# Antibody variants against a thioesterase domain-containing protein

The target is a thioesterase domain-containing protein, possibly a single domain of it. The antibody's site spans a helix near the N-terminus, neighboring strands and several loops.

Target sequence: MTVMTAAAIEEFLDEVFPQRQGTIEGVDEMRATMSLAIEDEHLRPGSCVSGPTLMGLADVCLYVAILAQVGPEPMAVTTDLNCHFLRRARGDRDLIANARIVKLGRRLAVGEVQLFSAGEEAPVALVTATYALPDGD

Starting antibody Fv: VH: QVQLVQSGAEVKKPGASVKVSCKASGYNFRYNLMHWVRQAPGQGLEWMGRILPYLGIKKYAPRLQDRVTMTRDTSTSTVYMELSSLRSEDTAVYYCARHGDGDDRGIAYWGQGTTVTVSS VL: DVVMTQSPLSLPVTLGQPASISCKSSQSLEERRGRYLLNWFQQRPGQSPRRLIYEASKRDSGVPDRFSGSGSGTDFTLKISRVEAEDVGVYYCMQVGKNQDTFGQGTRLEIK

In silico complex, binder last:
Amino acid sequence: MTVMTAAAIEEFLDEVFPQRQGTIEGVDEMRATMSLAIEDEHLRPGSCVSGPTLMGLADVCLYVAILAQVGPEPMAVTTDLNCHFLRRARGDRDLIANARIVKLGRRLAVGEVQLFSAGEEAPVALVTATYALPDGD
Amino acid sequence: QVQLVQSGAEVKKPGASVKVSCKASGYNFRYNLMHWVRQAPGQGLEWMGRILPYLGIKKYAPRLQDRVTMTRDTSTSTVYMELSSLRSEDTAVYYCARHGDGDDRGIAYWGQGTTVTVSS
Amino acid sequence: DVVMTQSPLSLPVTLGQPASISCKSSQSLEERRGRYLLNWFQQRPGQSPRRLIYEASKRDSGVPDRFSGSGSGTDFTLKISRVEAEDVGVYYCMQVGKNQDTFGQGTRLEIK
Repeated sequence: MTVMTAAAIEEFLDEVFPQRQGTIEGVDEMRATMSLAIEDEHLRPGSCVSGPTLMGLADVCLYVAILAQVGPEPMAVTTDLNCHFLRRARGDRDLIANARIVKLGRRLAVGEVQLFSAGEEAPVALVTATYALPDGD
Repeated sequence: QVQLVQSGAEVKKPGASVKVSCKASGYNFRYNLMHWVRQAPGQGLEWMGRILPYLGIKKYAPRLQDRVTMTRDTSTSTVYMELSSLRSEDTAVYYCARHGDGDDRGIAYWGQGTTVTVSS
Repeated sequence: DVVMTQSPLSLPVTLGQPASISCKSSQSLEERRGRYLLNWFQQRPGQSPRRLIYEASKRDSGVPDRFSGSGSGTDFTLKISRVEAEDVGVYYCMQVGKNQDTFGQGTRLEIK
């Protein structure tokens, strides 16, 4: 059970983070799924999805999973992100991110995100990341 | 359990404004969207807009955006819809409604409705 | 803007017989592969709307299994396998959009 629904998270992010990319496909307890329609700006030479695009979607996807668990938190920040690039990310289909929160503490949330080219079973990247959660004012 | 209880019927003259309230209970009011939908007599349903109470974040139907204002009071878990410059075609039943739980993005919970009559 | 078109607008049905209501959208409602953000509502005379179906095919809690939804892309259908007297009312489809939701014009179901 989540504190915020996907619809509420989208409304919040449209206000505080309108430059974000990707569409929220769903949220669940400790999990989120996002997709990104790939455009030319997301590609690197060779028509593959760029590393910065992969990491960016993963970062937002974990943030969405955290918002679903704790409610609106505009001051949460990423403090650590590690990415393993596993396979070529296809530029001719959507990019999919699946986030899972591994540990949700009072001040830190740690999670992992798998990235996929839509329709493919094997991930193109694996990300681990940590968010710092503010302790209020 | 989710409950949405609306204010009573209103009669207004053209050119006036009306403010309808919707008191919510049974869920986290601040962090979940509330919709307003209206229905003129003998007509279909028309979506008017929605509000996220946390920061008062709103989206309005383009046809109504110049006349509709949605607000909230988090201390009473109440949302308000105000429609200004009323015309006879604004005569309708006005519903507040909440989206579904989890990934369910549709409208799942409805208030009882508030009849607003605009007549000369 | 997405336009939702229902047919028929008036549906007289004999008790115990099946009923079928069509809803067509001007754009695909696919949010992601296999997921369509389409609701169906029932409004009985003098009552608030009640949701029957969400995500095109999922029955809401407490909705009898004689109601079913199907469809994909732009074409969606609500079926009642055996119409009962309490099914009289108006049925609406609704698409869920990023910036606005849009209802069909409604289908009035009546008993012959």

Residues are numbered sequentially along each chain, not by an antibody scheme. All structures and binding effects described here are computed predictions, and none has been measured. Each variant is compared with the reference, the best design so far, which at first is the starting Fv.

## 1. Heavy-chain H99D

Q: What does heavy-chain H99D, in CDR-H3, do?

A: The calculation shows no clear preference, so the reference stays. Histidine rests against target T5 and hydrogen-bonds to it, while aspartate keeps only the bond. A backbone hydrogen bond also forms between heavy-chain G102 and target A6, without net benefit.

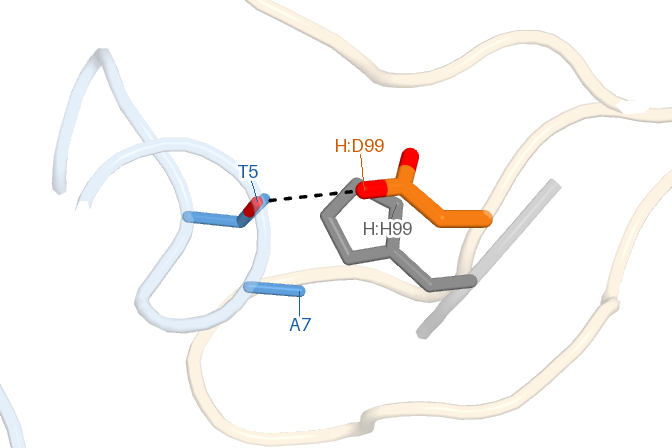
Heavy-chain H99D near target T5 and A7, with the old side chain gray, the new one orange and target residues blue. In every panel, a dashed line is a polar contact in that particular model; only those that persist from model to model count as bonds in the text.

## 2. Heavy-chain R105Q

Q: How does heavy-chain R105Q, also in CDR-H3, fare?

A: It ranks level with the reference and is not kept. Glutamine still touches target A7 but gives up arginine's salt bridge to target E10 and hydrogen bond to the I24 backbone. Other shifts may compensate: heavy-chain G102 bonds to target A6, and light-chain E31 no longer sits near the like charge of target E25.

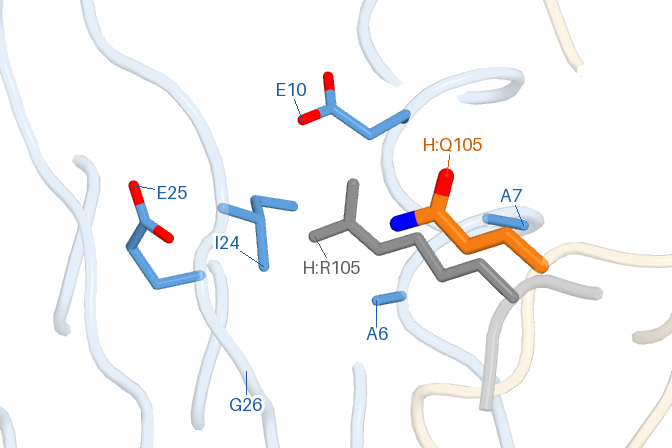
Heavy-chain R105Q with target A7, E10 and I24.

## 3. Heavy-chain D103N

Q: What follows when heavy-chain D103N turns a CDR-H3 acid into an amide?

A: The calculation strongly favors it, and it becomes the reference. Asparagine preserves the contact with target G26 and the hydrogen bond to the V27 backbone, and now also lies against V27. Heavy-chain G102 bonds to target A6 again, but that brought no net gain earlier. The likelier cause is removing a negative charge near target E25 and D28.

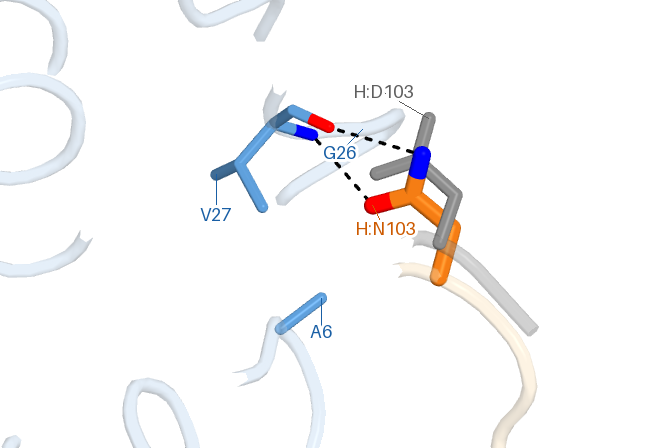
Heavy-chain D103N with target A6, G26 and V27.

## 4. Heavy-chain Y31R

Q: How does heavy-chain Y31R, in CDR-H1, compare?

A: It is disfavored by the calculation and dropped. Like tyrosine, arginine contacts target V3, G71 and P72, and it adds a hydrogen bond to the target V70 backbone. This largely nonpolar patch probably suits a flat ring better than a flexible, charged chain.

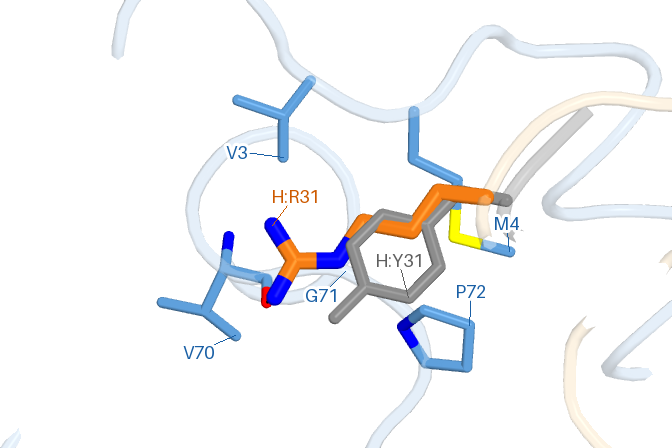
Heavy-chain Y31R with target V3, V70, G71 and P72.

## 5. Heavy-chain Y54M

Q: What is the effect of heavy-chain Y54M, in CDR-H2?

A: The calculation disfavors it, so tyrosine stays. Both side chains meet target P72, and heavy-chain N103 even gains contact with target A6 and a hydrogen bond to the target E25 backbone. These contacts do not explain the decline.

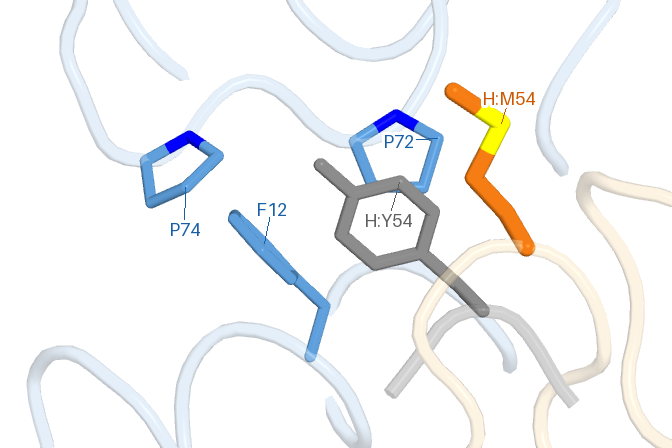
Heavy-chain Y54M with target F12, P72 and P74.

## 6. Light-chain E31F

Q: Where does light-chain E31F, in CDR-L1, rank?

A: Favored by the calculation, it joins heavy-chain D103N in the reference. Glutamate sits near the like charge of target E25, whereas phenylalanine leans on target T23. Light-chain R32 gains a hydrogen bond to target S35 and a salt bridge to target D94, and light-chain R35 bonds to the target E25 backbone. Some packing is lost, between heavy-chain R105 and target A7 and between light-chain R32 and target E25. Relieved repulsion and the new contacts plausibly outweigh that.

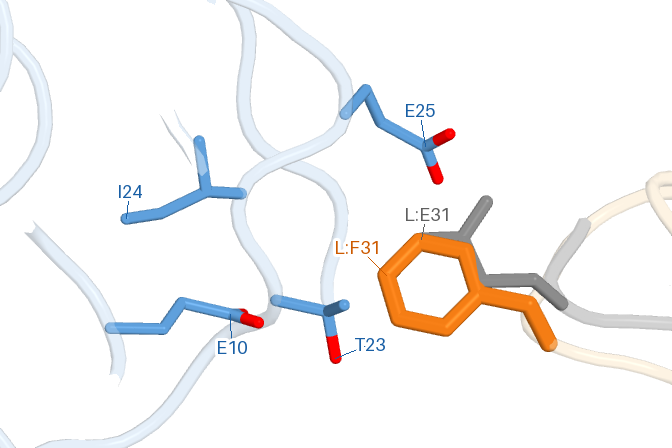
Light-chain E31F with target T23 and E25.

## 7. Heavy-chain N28M

Q: What does heavy-chain N28M do in CDR-H1?

A: Predicted binding is essentially unchanged, and the reference stands. Asparagine only grazes target V3, while methionine settles against it. A nonpolar contact at this edge of the site apparently adds little.

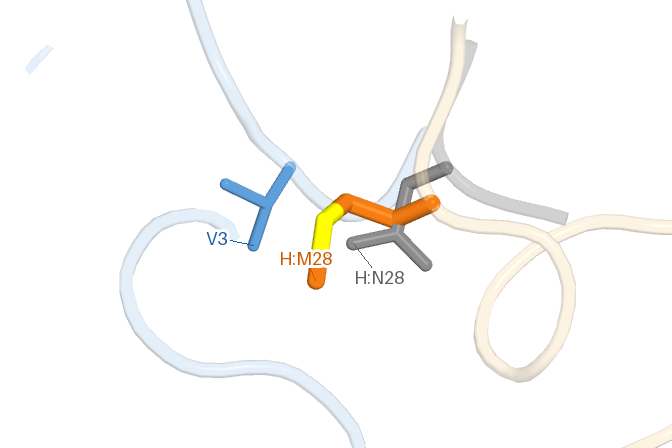
Heavy-chain N28M beside target V3.

## 8. Heavy-chain Y54R

Q: How does the calculation treat heavy-chain Y54R?

A: It finds a tie, and tyrosine remains. In this reference tyrosine touches target F12 and P72, while arginine reaches only P72. Heavy-chain L55 takes up contact with target F12, and heavy-chain N28 and R50 close in on target V3 and E11, respectively. These adjustments may offset the loss of the ring.

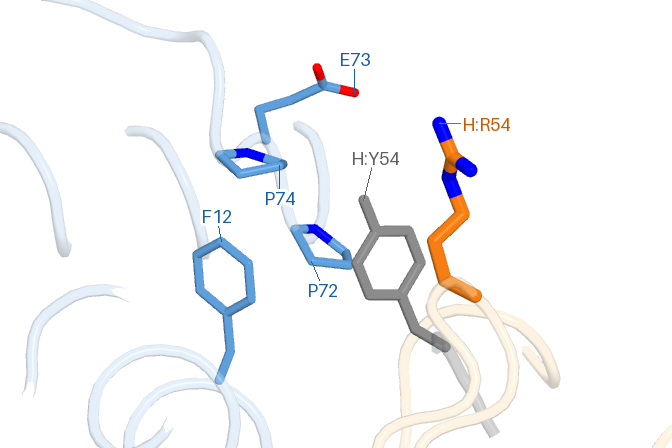
Heavy-chain Y54R with target F12, P72, E73 and P74.

## 9. Heavy-chain H99N + light-chain R32H

Q: What comes of heavy-chain H99N + light-chain R32H?

A: The pair is neither favored nor disfavored, and is set aside. Asparagine gives up most of the contact with target T5, including the hydrogen bond. On the light chain, histidine keeps the bond to target S35 but trades arginine's T23 contact and salt bridges to target E25 and D94 for packing and a hydrogen bond with E25. Heavy-chain R105 gains contact with target A7 and E10, while heavy-chain N32 and L33 lose their links to target T5 and A8. The separate effects cannot be untangled.

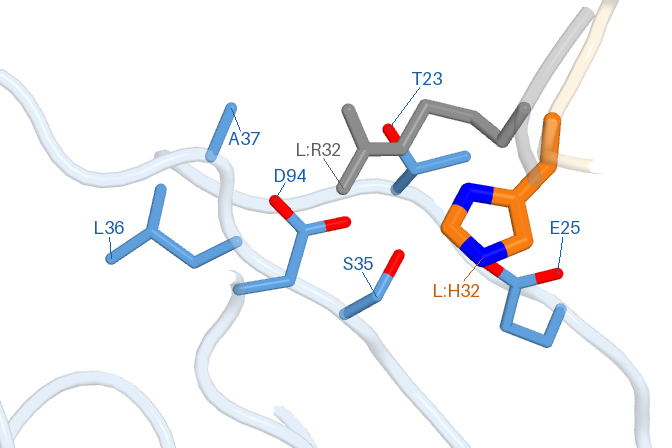
Light-chain R32H with target T23, E25, S35 and D94.

## 10. Heavy-chain G100N

Q: What happens when heavy-chain G100N adds a side chain in CDR-H3?

A: This variant is disfavored, and glycine is retained. Either residue only brushes target T5, but heavy-chain N32 and H99 lose their hydrogen bonds to it. New packing of heavy-chain N103 against target V27, and of light-chain R32 against target E25, does not compensate. The loop may need glycine's small size or backbone freedom.

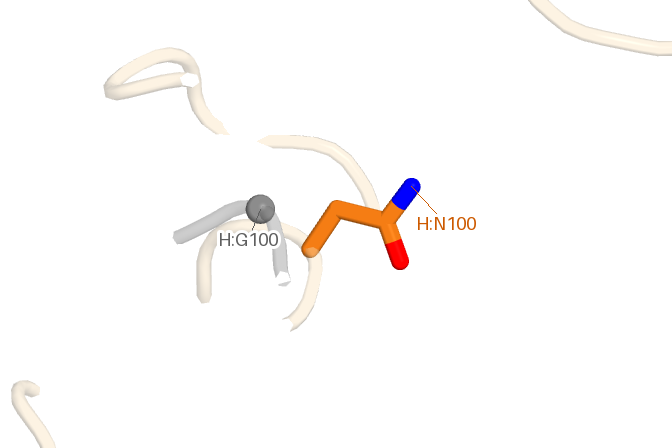
Heavy-chain G100N, with no target residue near enough to be drawn.

## 11. Heavy-chain Y31W

Q: How does heavy-chain Y31W fare?

A: The calculation rates it about equal, leaving the reference in place. Tryptophan covers target V3, G71 and P72 as tyrosine does, and exchanges target M4 for V70. Taken with the arginine result, this suggests that the patch prefers an aromatic ring and accepts either size.

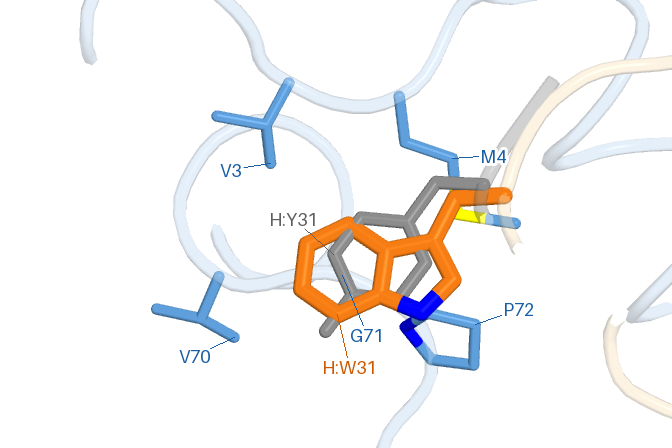
Heavy-chain Y31W with target V3, M4, V70, G71 and P72.

## 12. Heavy-chain N28M + L33Y

Q: What does heavy-chain N28M + L33Y do in CDR-H1?

A: The calculation strongly disfavors the pair, and neither substitution is kept. In the reference, heavy-chain N28 skims target V3, and heavy-chain L33 fits against target A7, A8 and E11 on the helix. The variant cannot be placed reliably on the target, so its contacts are unknown. Because N28M alone is neutral, suspicion falls on tyrosine being too bulky for leucine's space, although L33Y is not tested alone.

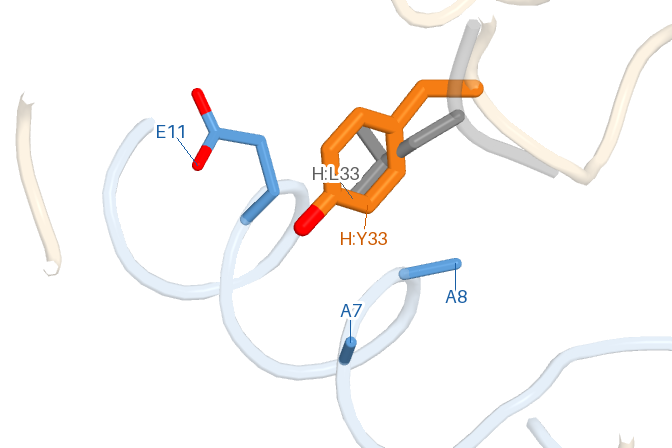
Heavy-chain L33Y with target A7, A8 and E11.

## 13. Heavy-chain H99D

Q: How does heavy-chain H99D behave on the current reference?

A: Again it makes no appreciable difference and is left out. Aspartate keeps the hydrogen bond to target T5 without histidine's packing. Heavy-chain N32 loses its bond to that threonine, and light-chain R32 gains contact with target E25. The histidine ring seems dispensable.

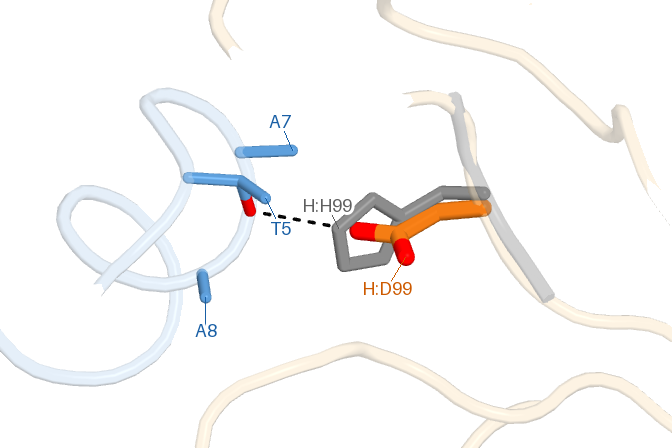
Heavy-chain H99D with target T5, A7 and A8.

## 14. Heavy-chain N32Y + G102R

Q: What results from heavy-chain N32Y + G102R, in CDR-H1 and CDR-H3?

A: The calculation favors the pair, and both enter the reference. Tyrosine replaces asparagine's hydrogen bond to target T5 with packing. Arginine keeps glycine's backbone bond to target A6, extends along target V27 and D28, and forms a salt bridge with D28. Light-chain R32 gains packing against target E25, while light-chain R35 loses a salt bridge to it and heavy-chain H99 loses its bond to target T5. The new charge pairing is a plausible contributor, but neither substitution can be credited alone.

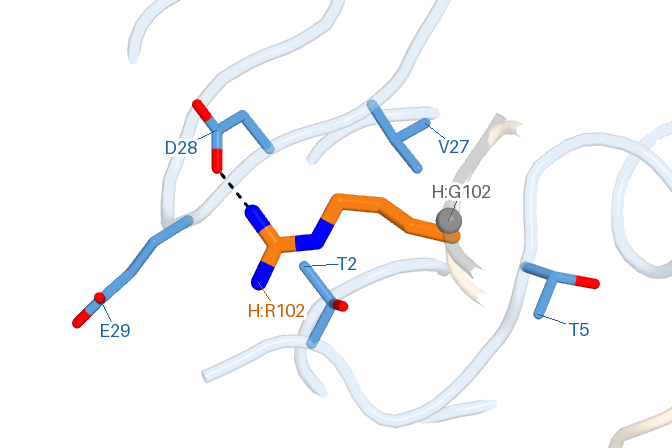
Heavy-chain G102R with target T5, V27 and D28.

## 15. Heavy-chain K59P

Q: What is the effect of heavy-chain K59P, in CDR-H2?

A: Proline is disfavored by the calculation, so lysine stays. Contact with target E11 survives, but the salt bridges to target E11 and D14 disappear. Heavy-chain L52 and L55 gain contact with target E11 and E15, respectively, which probably cannot replace a positive charge beside this acidic helix.

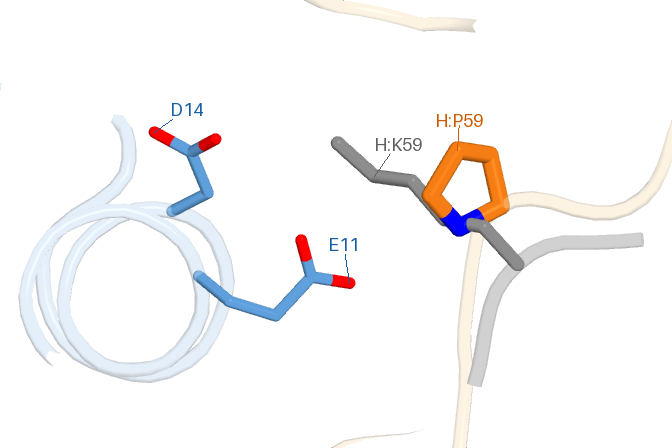
Heavy-chain K59P with target E11 and D14.

## 16. Light-chain R32W

Q: How does light-chain R32W, in CDR-L1, compare?

A: It comes out roughly even and is not adopted. Arginine touches target T23, hydrogen-bonds to S35 and forms salt bridges with E25 and D94. Tryptophan instead spreads over target E25, T33, S35 and I96. Light-chain F31 now touches target E25, and light-chain R35 pairs with its charge. These gains appear to balance the lost polar bonds.

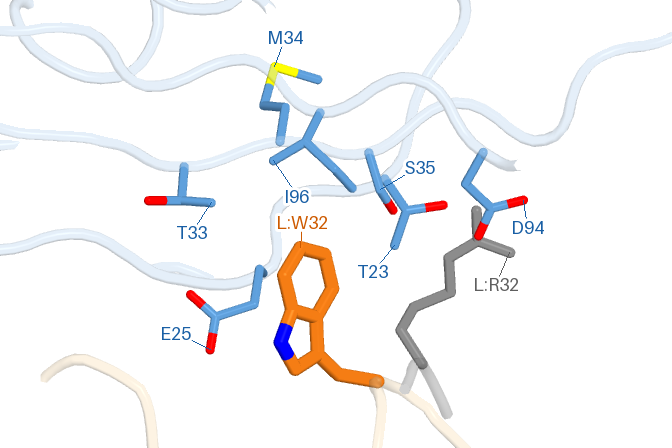
Light-chain R32W with target E25, T33, S35, D94 and I96.

## 17. Heavy-chain G100I

Q: Where does heavy-chain G100I rank?

A: The calculation disfavors it, and the reference holds. Glycine lightly touches target T5, while isoleucine finds no lasting target contact. Heavy-chain Y54 loses target F12, although heavy-chain L52, R102 and R105 gain contact with target A8, T5 and A7, respectively. With both a polar and a nonpolar replacement disfavored, an effect on loop shape is a reasonable inference.

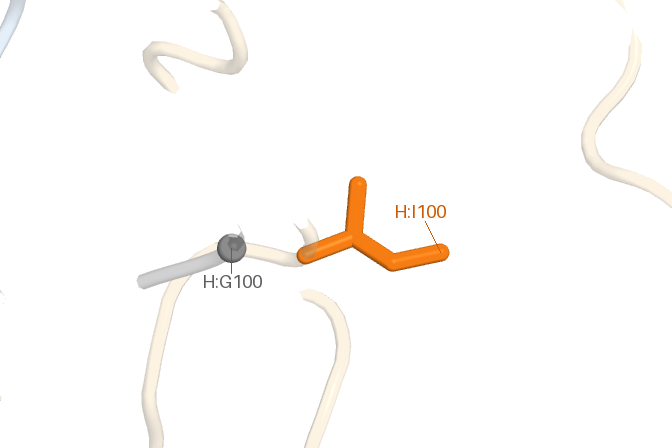
Heavy-chain G100I, with no target residue close enough to show.

## The final design

The best design carries heavy-chain N32Y + G102R + D103N and light-chain E31F. The calculation strongly favors it over the start and models its interface with confidence.

Final antibody Fv: VH: QVQLVQSGAEVKKPGASVKVSCKASGYNFRYYLMHWVRQAPGQGLEWMGRILPYLGIKKYAPRLQDRVTMTRDTSTSTVYMELSSLRSEDTAVYYCARHGDRNDRGIAYWGQGTTVTVSS VL: DVVMTQSPLSLPVTLGQPASISCKSSQSLEFRRGRYLLNWFQQRPGQSPRRLIYEASKRDSGVPDRFSGSGSGTDFTLKISRVEAEDVGVYYCMQVGKNQDTFGQGTRLEIK

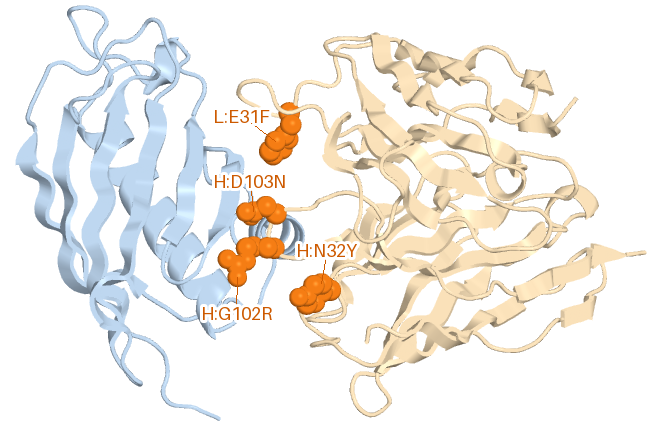
The whole final complex, with the target pale blue, the binder pale orange and side chains that differ from the start as orange spheres.

## What this target wants from a binder

The predictions favor a binder that meets this acidic site with positive or neutral side chains. Along the target helix, heavy-chain R50, K59 and R105 and light-chain K98 form salt bridges with target E10, E11 and D14, though heavy-chain 105 also accepts glutamine. Along target T23 to D28, the preference is for a neutral amide at heavy-chain 103 and phenylalanine at light-chain 31. Arginine at heavy-chain 102, reaching target D28, is favored together with tyrosine at heavy-chain 32. Light-chain 32 can serve through either arginine's charge or tryptophan's surface.

For nonpolar contacts, the predictions favor an aromatic ring at heavy-chain 31 against target V3, G71 and P72, and leucine at heavy-chain 33 against the helix. Heavy-chain 54 does as well with arginine as with tyrosine, while methionine is disfavored. Heavy-chain 28 and 99 appear tolerant.

The calculation argues against acids at heavy-chain 103 and light-chain 31, proline in place of heavy-chain K59, a side chain at heavy-chain G100 and, probably, extra bulk at heavy-chain 33.